Designing a helical minibinder for a bacterial DUF4259 protein

A lone tyrosine stands out at this site on a bacterial DUF4259 domain-containing protein. Apart from a leucine and an alanine, the rest of the site consists of aspartates and glutamates, spread over helices and loops. The binder is a miniprotein of 94 residues. Nothing here comes from an experiment: the structures and the effects on binding are all computational predictions.

Target sequence: MGTWSVDAFGNDDAADWVIELTKSDDLSLVEAAINGVSAESDYLDAADAAIALAAIEVIARLNGNWGDRNAYTEPVDDWVAQVNVQPEPTLLAQARAAIDRILSEDSEMLELWQDSGDYEDWLGSVENLRSRIGE

Starting binder sequence: SEDHKQLLALGRQLKAILDAAGDREGAAAYKEMKKFMHAILKGRLDDRDPAVVAQKRAIREKVGAHVEGSPEARELHRQIWAKFDEMVAKKRAQ

Predicted complex (target, then binder):
């Protein structure tokens, strides 16, 4: 329940967050999502990780490095076009650190996907995203 | 593990009810409960330590207050703790 794709927007947590994103007109929600994950030294909640991956996908699209475009991404793509702000290098660095945190020990999302039959597909999706926020 | 999958599945259902109700304090209490359970199952907190026993009671009461108005949420909360206690007992028997 709540997850239908390995992609960043393929779950209820991300979808709910996107609704809140579309009500905003700046990067504050994106920054909060990423910083919350990077700062979590204990056990990283899967919902927080899902929201962070969605936020990182937004960063990639703002930076011109699109993933798939479809009905699921349309609200995000519209928002990206409207806001059209270049992410700062420090935000890109924080996004990379957040991916590292999600893929590290004590990450609920990592544990869930590792126990699924779709772990390699999910990991590929995350690594693709990592490549799109770097160079 | 199958036990961990079942615990997570029950937890996702409870979270969904709290989110649907817009209960931000309940969602935060649930997240605290999840971190506590993880710490016990990883061996980072000793479940027999009186201070940890008191923390368990406090967290259970806090989440309990947020599920009071929903029979479904109350039952999920009970099942989550029952599964957790079972997992702790199994770990101790090894």
């Amino acid at each position: 329940m709540g997850t239908w794709s390995v992609d960043a927007f393929g779950n209820d947590d991300a979808a709910d967050w996107v609704i809140e994103l579309t009500k905003s007109d700046d990067l504050s929600l994106v920054e909060a999502a990423i910083n919350g994950v990077s700062a979590e030294s204990d056990y990283l909640d899967a919902a927080d990780a899902a929201i962070a991956l969605a936020a990182i996908e937004v960063i990639a699209r703002l930076n011109g490095n699109w993933g798939d475009r479809n009905a699921y991404t349309e609200p995000v793509d519209d928002w990206v076009a409207q806001v059209n702000v270049q992410p700062e290098p420090t935000l890109l660095a924080q996004a990379r650190a957040a991916i590292d945190r999600i893929l590290s020990e004590d990450s609920e999302m990592l544990e869930l996907w590792q126990d699924s039959g779709d772990y390699e597909d999910w990991l590929g999706s995350v690594e693709n995203l990592r490549s799109r926020i770097g160079e | 593990s199958e036990d961990h999958k079942q615990l997570l599945a029950l937890g996702r259902q409870l979270k969904a009810i709290l989110d649907a109700a817009g209960d931000r304090e309940g969602a935060a209490a649930y997240k605290e409960m999840k971190k506590f359970m993880h710490a016990i199952l990883k061996g980072r907190l000793d479940d027999r330590d009186p201070a940890v026993v008191a923390q368990k009671r406090a967290i259970r009461e806090k989440v309990g207050a947020h599920v009071e108005g929903s029979p479904e949420a109350r039952e999920l909360h009970r099942q989550i703790w029952a599964k957790f206690d079972e997992m702790v007992a199994k770990k101790r028997a090894q």

In the starting model, the binder's first helix lays Lys5 against the target's Asp115 and Leu8 against the target's Leu112. Binder Lys15 forms a salt bridge with target Asp13, which also has the binder's like-charged Asp19 nearby. From the second helix, binder Lys31 pairs with target Asp48, Lys34 with Asp45 and Glu108, and Lys35 with Glu40. Binder His38 rests against the target's tyrosine, Tyr43, and hydrogen bonds to its Asp106, while Arg44, in a binder loop, pairs with the target's Glu105 and Asp106.

Each candidate is made from the best design so far and compared with it. Changes always refer to binder positions.

1. K35R, in the second helix, is predicted to impair binding. The original lysine forms a salt bridge with the target's Glu40, but with arginine the model cannot place the binder reliably. The charge is the same, so the larger, flatter tip of arginine may be the difficulty, although there are no dependable contacts to confirm that.

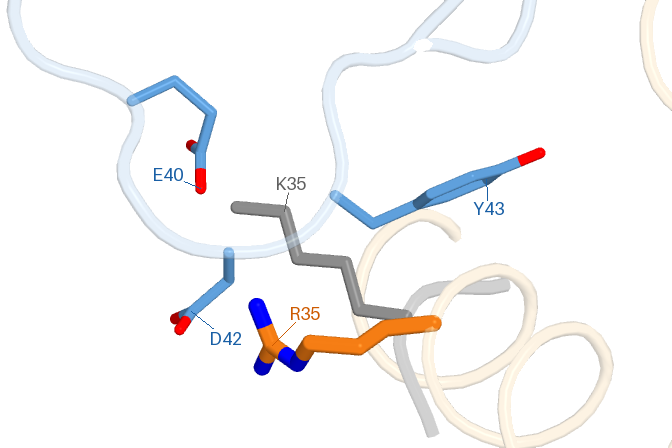
K35R is shown near Glu40, Asp42 and Tyr43, with the old side chain gray, the new one orange and the target's residues blue. Dashes in these pictures mark polar contacts in a single prediction; the text counts only contacts that most of the models share.

2. With K15L, in the first helix, the candidate is less likely to bind, by the model. Leucine cannot replace the salt bridge from lysine to the target's Asp13, and no well-defined complex emerges. A hydrocarbon side chain is probably a poor neighbor for a carboxylate that has just lost its partner.

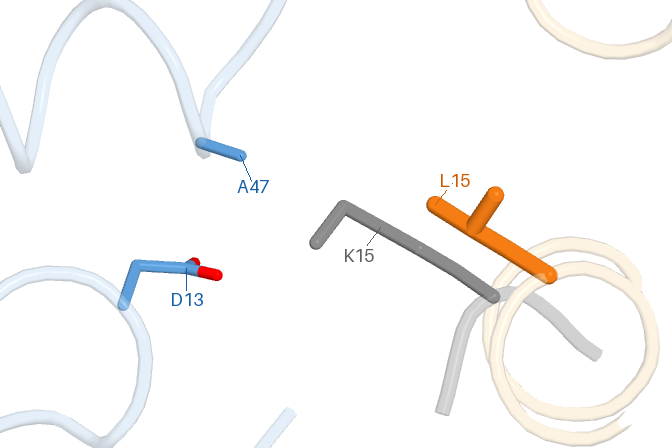
A close-up of K15L includes the target's Asp13 and Ala47.

3. The combination of K15M in the first helix with K31R and H38F in the second is predicted to be harmful. Methionine lacks the charge that pairs with the target's Asp13, arginine alters the partner of its Asp48, and phenylalanine keeps a ring for Tyr43 but cannot hydrogen bond to Asp106. The binder's placement becomes uncertain, and any of the three changes could be responsible.

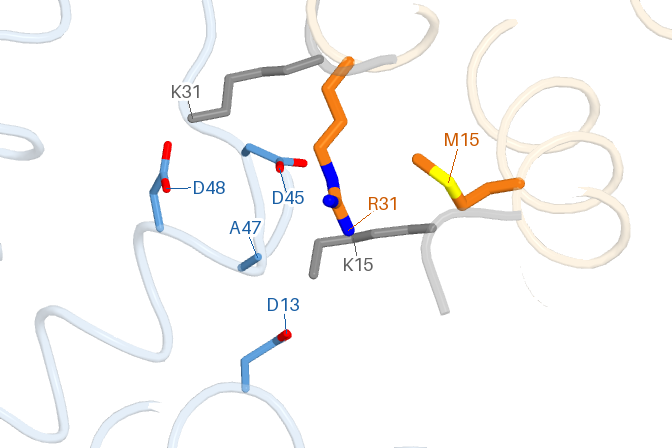
K31R and K15M appear with the target's Asp13, Asp45, Ala47 and Asp48.

4. Q13M and K15R in the first helix, together with K35A in the second, are predicted to be harmless, with no clear gain either. Binder position 13 has no lasting contact with the target as glutamine or methionine. Arg15 trades the target's Asp13 for its Asp45, while Ala35 gives up the Glu40 salt bridge and only grazes Tyr43. That bridge seems dispensable in this setting, though the changes could be offsetting one another. The starting design remains the best design so far.

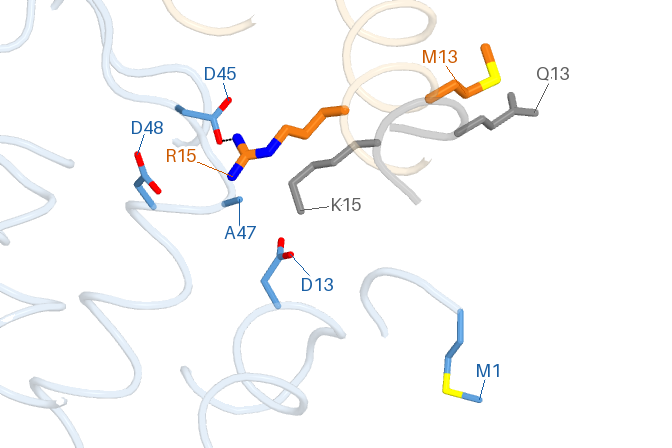
K15R and Q13M are drawn with target residues including Asp13, Asp45 and Asp48.

5. L8N, in the first helix, is predicted to impair binding. The binder's leucine lies against the target's Leu112, a rare hydrophobic contact on this charged surface, and with asparagine the model finds no convincing arrangement. A small polar amide presumably covers that leucine poorly.

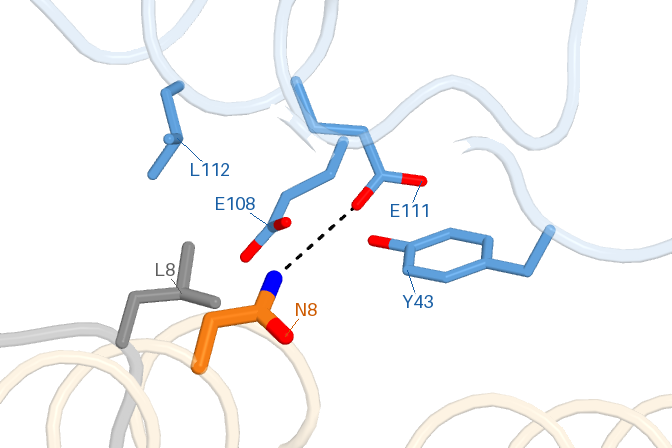
L8N is shown among the target's Tyr43, Glu108, Glu111 and Leu112.

6. L8V leaves the candidate about as likely to bind as before, by the model. Valine keeps the contact with the target's Leu112 and also meets Glu108, and the binder shifts. The backbone of binder Ser1 now hydrogen bonds to target Asp115, Arg12 pairs with Asp13, Lys35 leans on Asp42, and the binder's Asp19 moves clear of Asp13. These contacts bring no net benefit, so the change is not kept, but position 8 appears to tolerate another hydrophobic shape.

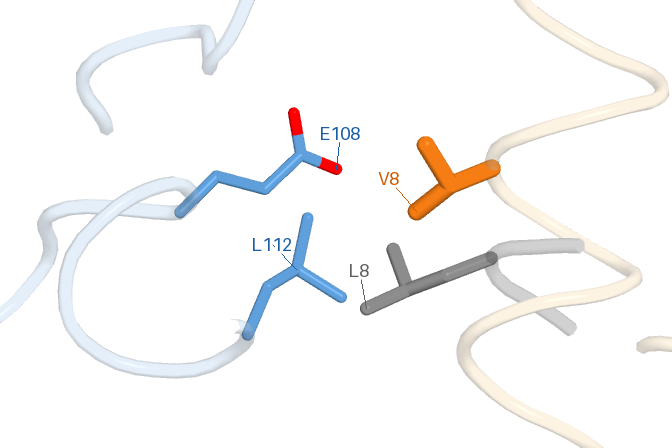
L8V sits beside the target's Glu108 and Leu112.

7. S1Y, at the binder's N-terminus, is predicted to be harmful. The serine has no consistent target contact in the starting design, yet with tyrosine the binding arrangement becomes unclear. The contacts do not explain this result.

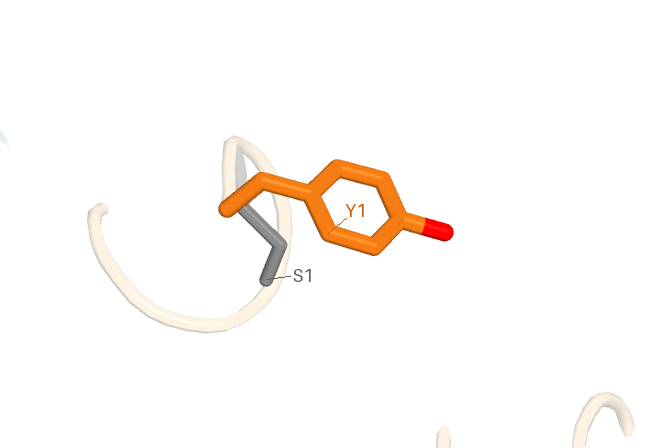
S1Y is laid onto the earlier design's pose, with no target residue close enough to be drawn.

8. Together, H4K, L8M and A21Q, all in the first helix, are predicted to improve binding. Where histidine only brushes the target's Glu111, Lys4 forms a salt bridge with it. The flexible Met8 keeps the Leu112 contact and extends to the target's Glu108, while position 21 stays out of the interface. The new charge pair and broader packing are both plausible causes, but this candidate cannot separate them. All three changes carry forward into the new best design so far.

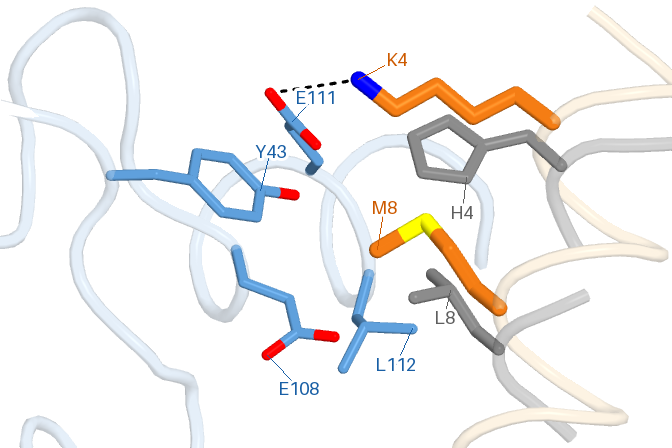
L8M and H4K are shown with the target's Tyr43, Glu108, Glu111 and Leu112.

9. K35R, made on this updated design, is predicted to impair binding here too. This time there is an interpretable complex, in which arginine rests against the target's Asp42 and the salt bridge to Glu40 is gone. Since alanine also loses that bridge in candidate 4 without a net cost, the way arginine fits may matter as much as the missing pair.

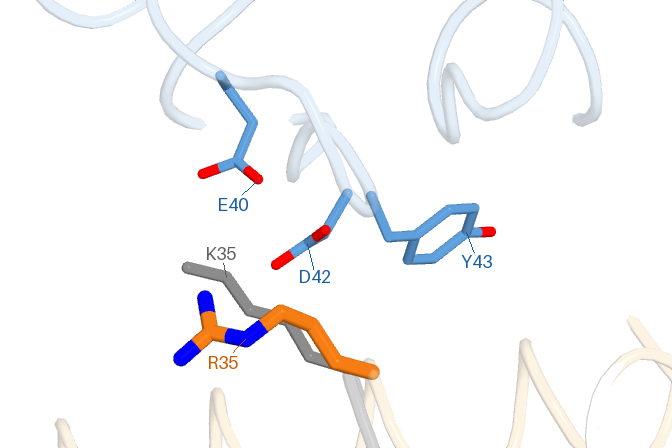
The K35R close-up includes the target's Glu40, Asp42 and Tyr43.

10. K34D, in the second helix, makes the candidate much less likely to bind, by the model. Lys34 forms salt bridges with the target's Asp45 and Glu108 and also lies against the latter. Aspartate puts a short, negative side chain where those acids meet a long, positive one. Lost attraction and added repulsion probably explain why the model no longer settles on a complex.

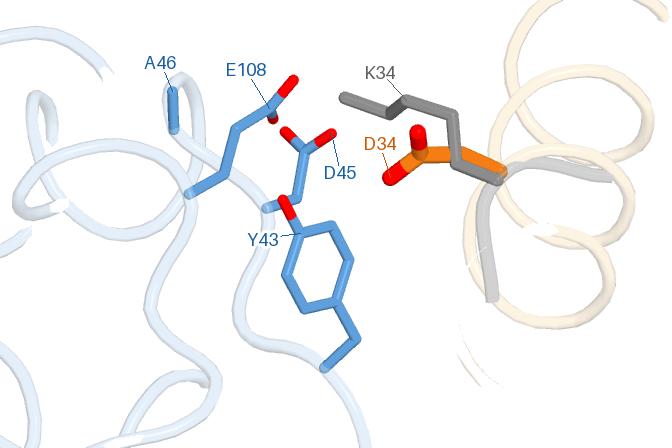
K34D is laid onto the earlier design's pose, near the target's Tyr43, Asp45, Ala46 and Glu108.

11. H38K, one turn further along that helix, is predicted to be very harmful. Histidine fits against the target's Tyr43 and Asp106 and hydrogen bonds to the aspartate, whereas the lysine version has no trustworthy placement. Extra positive charge might seem suited to an acidic target, but this spot appears to need a compact ring with a polar edge.

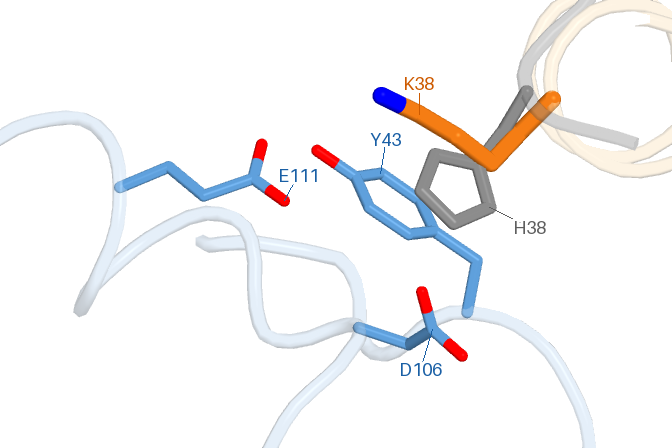
H38K is drawn beside the target's Tyr43, Asp106 and Glu111.

12. K4M, in the first helix, is predicted to impair binding severely. The salt bridge with the target's Glu111 disappears, and methionine finds no lasting contact in its place. Elsewhere, binder Lys34 gains a contact with target Tyr43, while binder Arg44 loses its bridge to Glu105. Methionine is similar to lysine in length, so the charge is probably what counts at position 4.

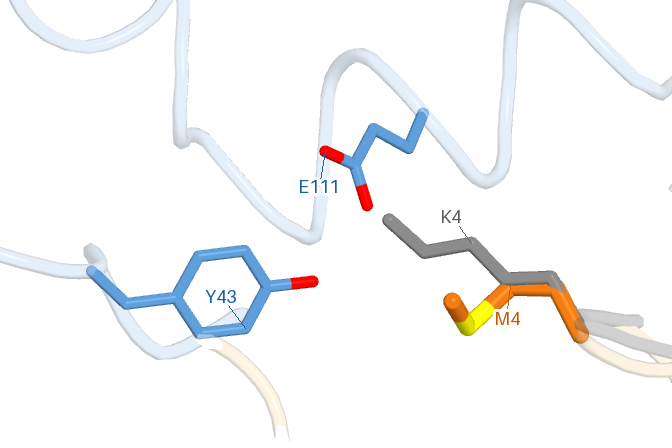
K4M appears with the target's Tyr43 and Glu111.

13. With R12Q, also in the first helix, the candidate is more likely to bind, by the model. Both arginine and glutamine make only glancing contact with the target's Leu112, while binder Met8 moves its contact from Glu108 to Glu111. These small differences do not clearly explain the gain, though a neutral side chain may suit the edge of a hydrophobic patch better than an unpaired charge. The change is kept.

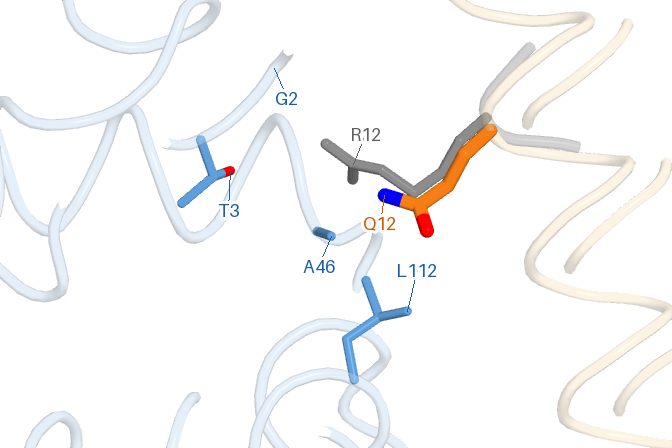
R12Q is shown near the target's Gly2, Thr3, Ala46 and Leu112.

14. Combining Q12S in the first helix with K34N and K42R in the second is predicted to be strongly harmful. Ser12 loses touch with the target's Leu112. Asn34 offers a hydrogen bond to Glu108 in place of the salt bridges to Asp45 and Glu108. Position 42 switches its salt bridge from the target's Glu105 to Asp106, binder His38 loses its hold on Asp106, and binder Arg44 gains a bridge to Asp42. Losing Lys34 is a likely contributor, given candidate 10, but the blame cannot be assigned to one change.

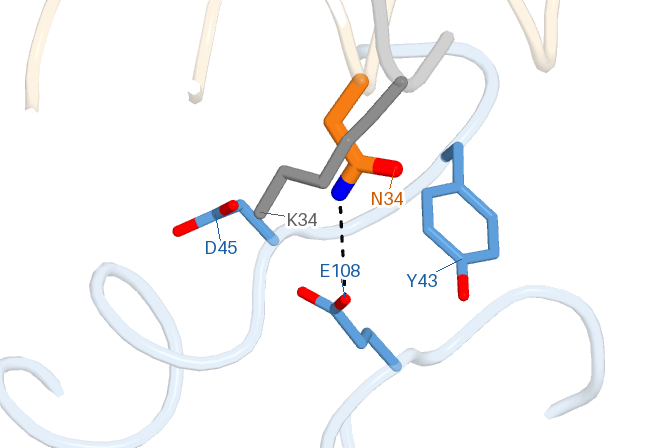
K34N is drawn with the target's Tyr43, Asp45 and Glu108.

15. K5S, near the start of the first helix, is predicted to be helpful. The lysine lies against the target's Asp115 without forming a salt bridge, whereas serine makes a hydrogen bond to it. A short hydroxyl side chain at the right distance seems to be worth more than a long, charged one that fails to pair. This candidate becomes the best design so far.

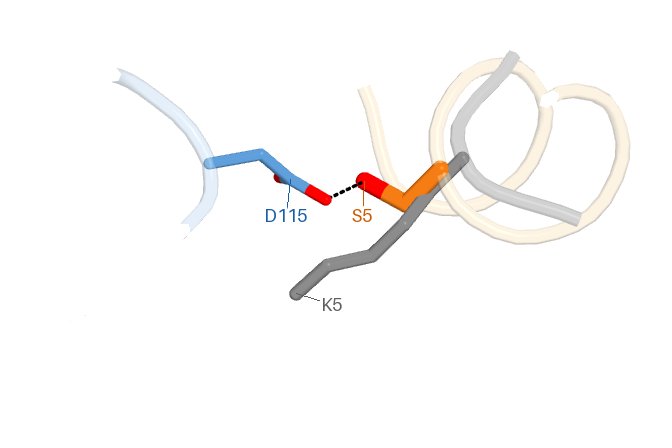
K5S is shown next to the target's Asp115.

16. Restoring arginine with Q12R is predicted to impair binding. In this background, glutamine and arginine both rest against the target's Leu112, so the contacts do not account for the difference. The result does agree with candidate 13, and Gln12 stays.

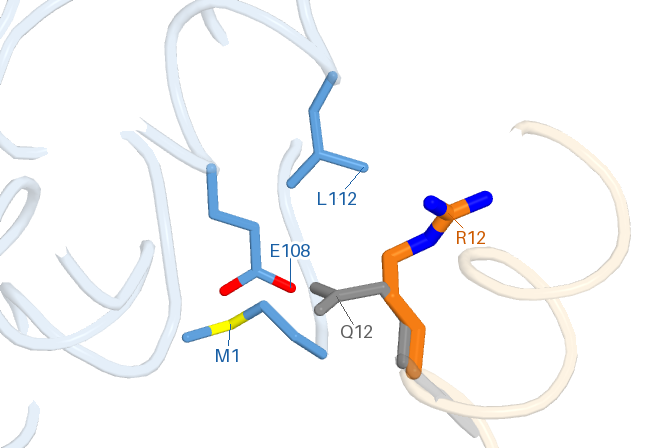
Q12R appears with the target's Met1, Glu108 and Leu112.

17. With K15R, K31R and K35R, spread over the first two helices, the candidate is far less likely to bind, by the model. Arg15 leaves the target's Asp13 for Asp45 and Asp48, which Arg31 now only skims, having lost the Asp48 salt bridge. Arg35 pairs with the target's Glu40 and Asp42. Binder Met8 loses its contact with Glu111 and Gln12 its contact with Leu112, although Asp19 does move away from Asp13. The new salt bridges apparently fail to make up for the disturbance along the first helix and at position 31.

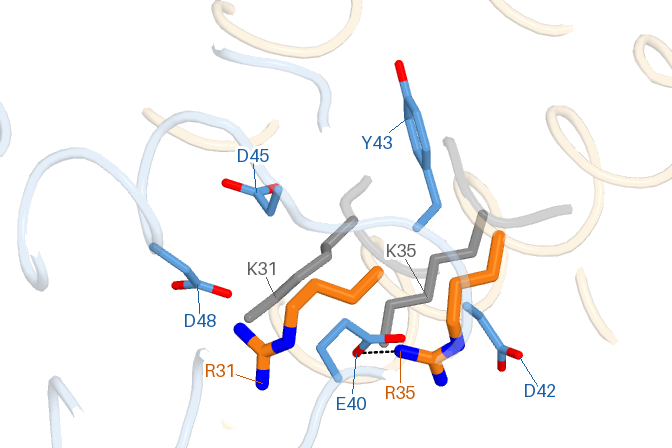
K35R and K31R are shown among the target's Glu40, Asp42, Tyr43, Asp45 and Asp48.

18. On its own, K31R is predicted to do great harm to binding. Lysine lies against the target's Asp45 and forms a salt bridge with Asp48, while arginine keeps only the Asp45 contact. Its bulkier tip seems unable to adopt the geometry that Asp48 requires. This change may also account for part of the losses in candidates 3 and 17.

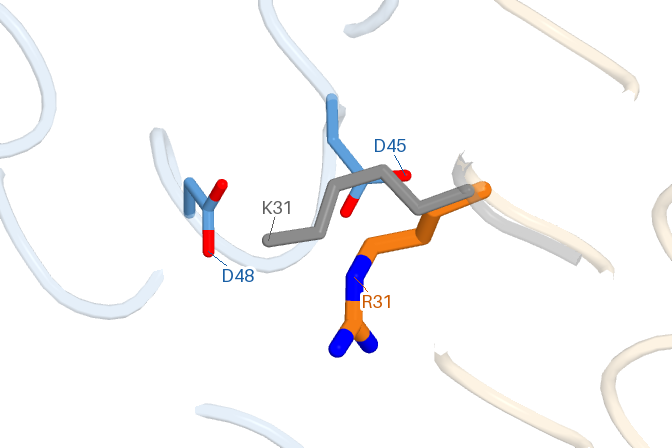
K31R is drawn beside the target's Asp45 and Asp48.

The best design overall is candidate 15, which carries H4K, K5S, L8M, R12Q and A21Q. By the model, it is far more likely to bind than the starting design, and its interface is predicted with confidence.

Final binder sequence: SEDKSQLMALGQQLKAILDAQGDREGAAAYKEMKKFMHAILKGRLDDRDPAVVAQKRAIREKVGAHVEGSPEARELHRQIWAKFDEMVAKKRAQ

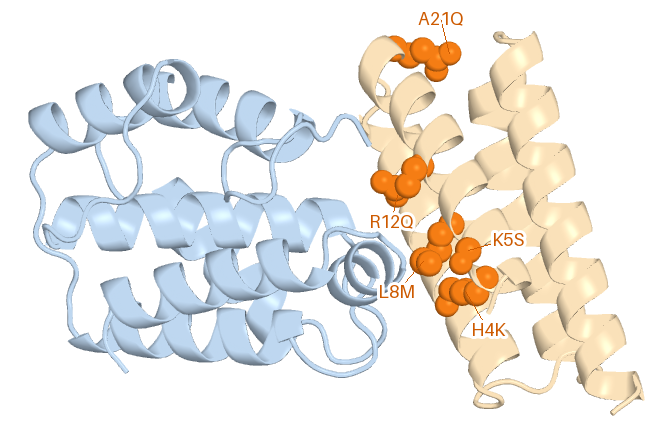
The whole final complex has the target in pale blue, the binder in pale orange and the side chains that differ from the start as orange spheres.

For this target, the predictions favor positive side chains placed to pair with particular acids. The clearest cases are binder Lys4 with target Glu111, Lys31 with Asp48, and Lys34 with Asp45 and Glu108. Binder Lys15 with target Asp13 and Lys35 with Glu40 complete that set, though they look more adaptable. Binder Lys42 and Arg44 cover the target's Glu105 and Asp106 loop, but neither is tested alone.

Between the charges, the predictions favor a histidine at binder position 38 for the target's Tyr43 and Asp106, and a hydrophobic side chain such as methionine at position 8 for its Leu112. They also prefer neutral glutamine at position 12 and a small hydrogen bond donor, serine, at position 5 opposite the target's Asp115.

The changes to avoid, by the model, are removing or reversing the charge at binder positions 4, 15 and 34, putting asparagine at 8 or tyrosine at 1, and treating arginine as interchangeable with lysine at 31 or 35. Even on such an acidic surface, positive charge appears useful mainly where the side chain fits and reaches a partner.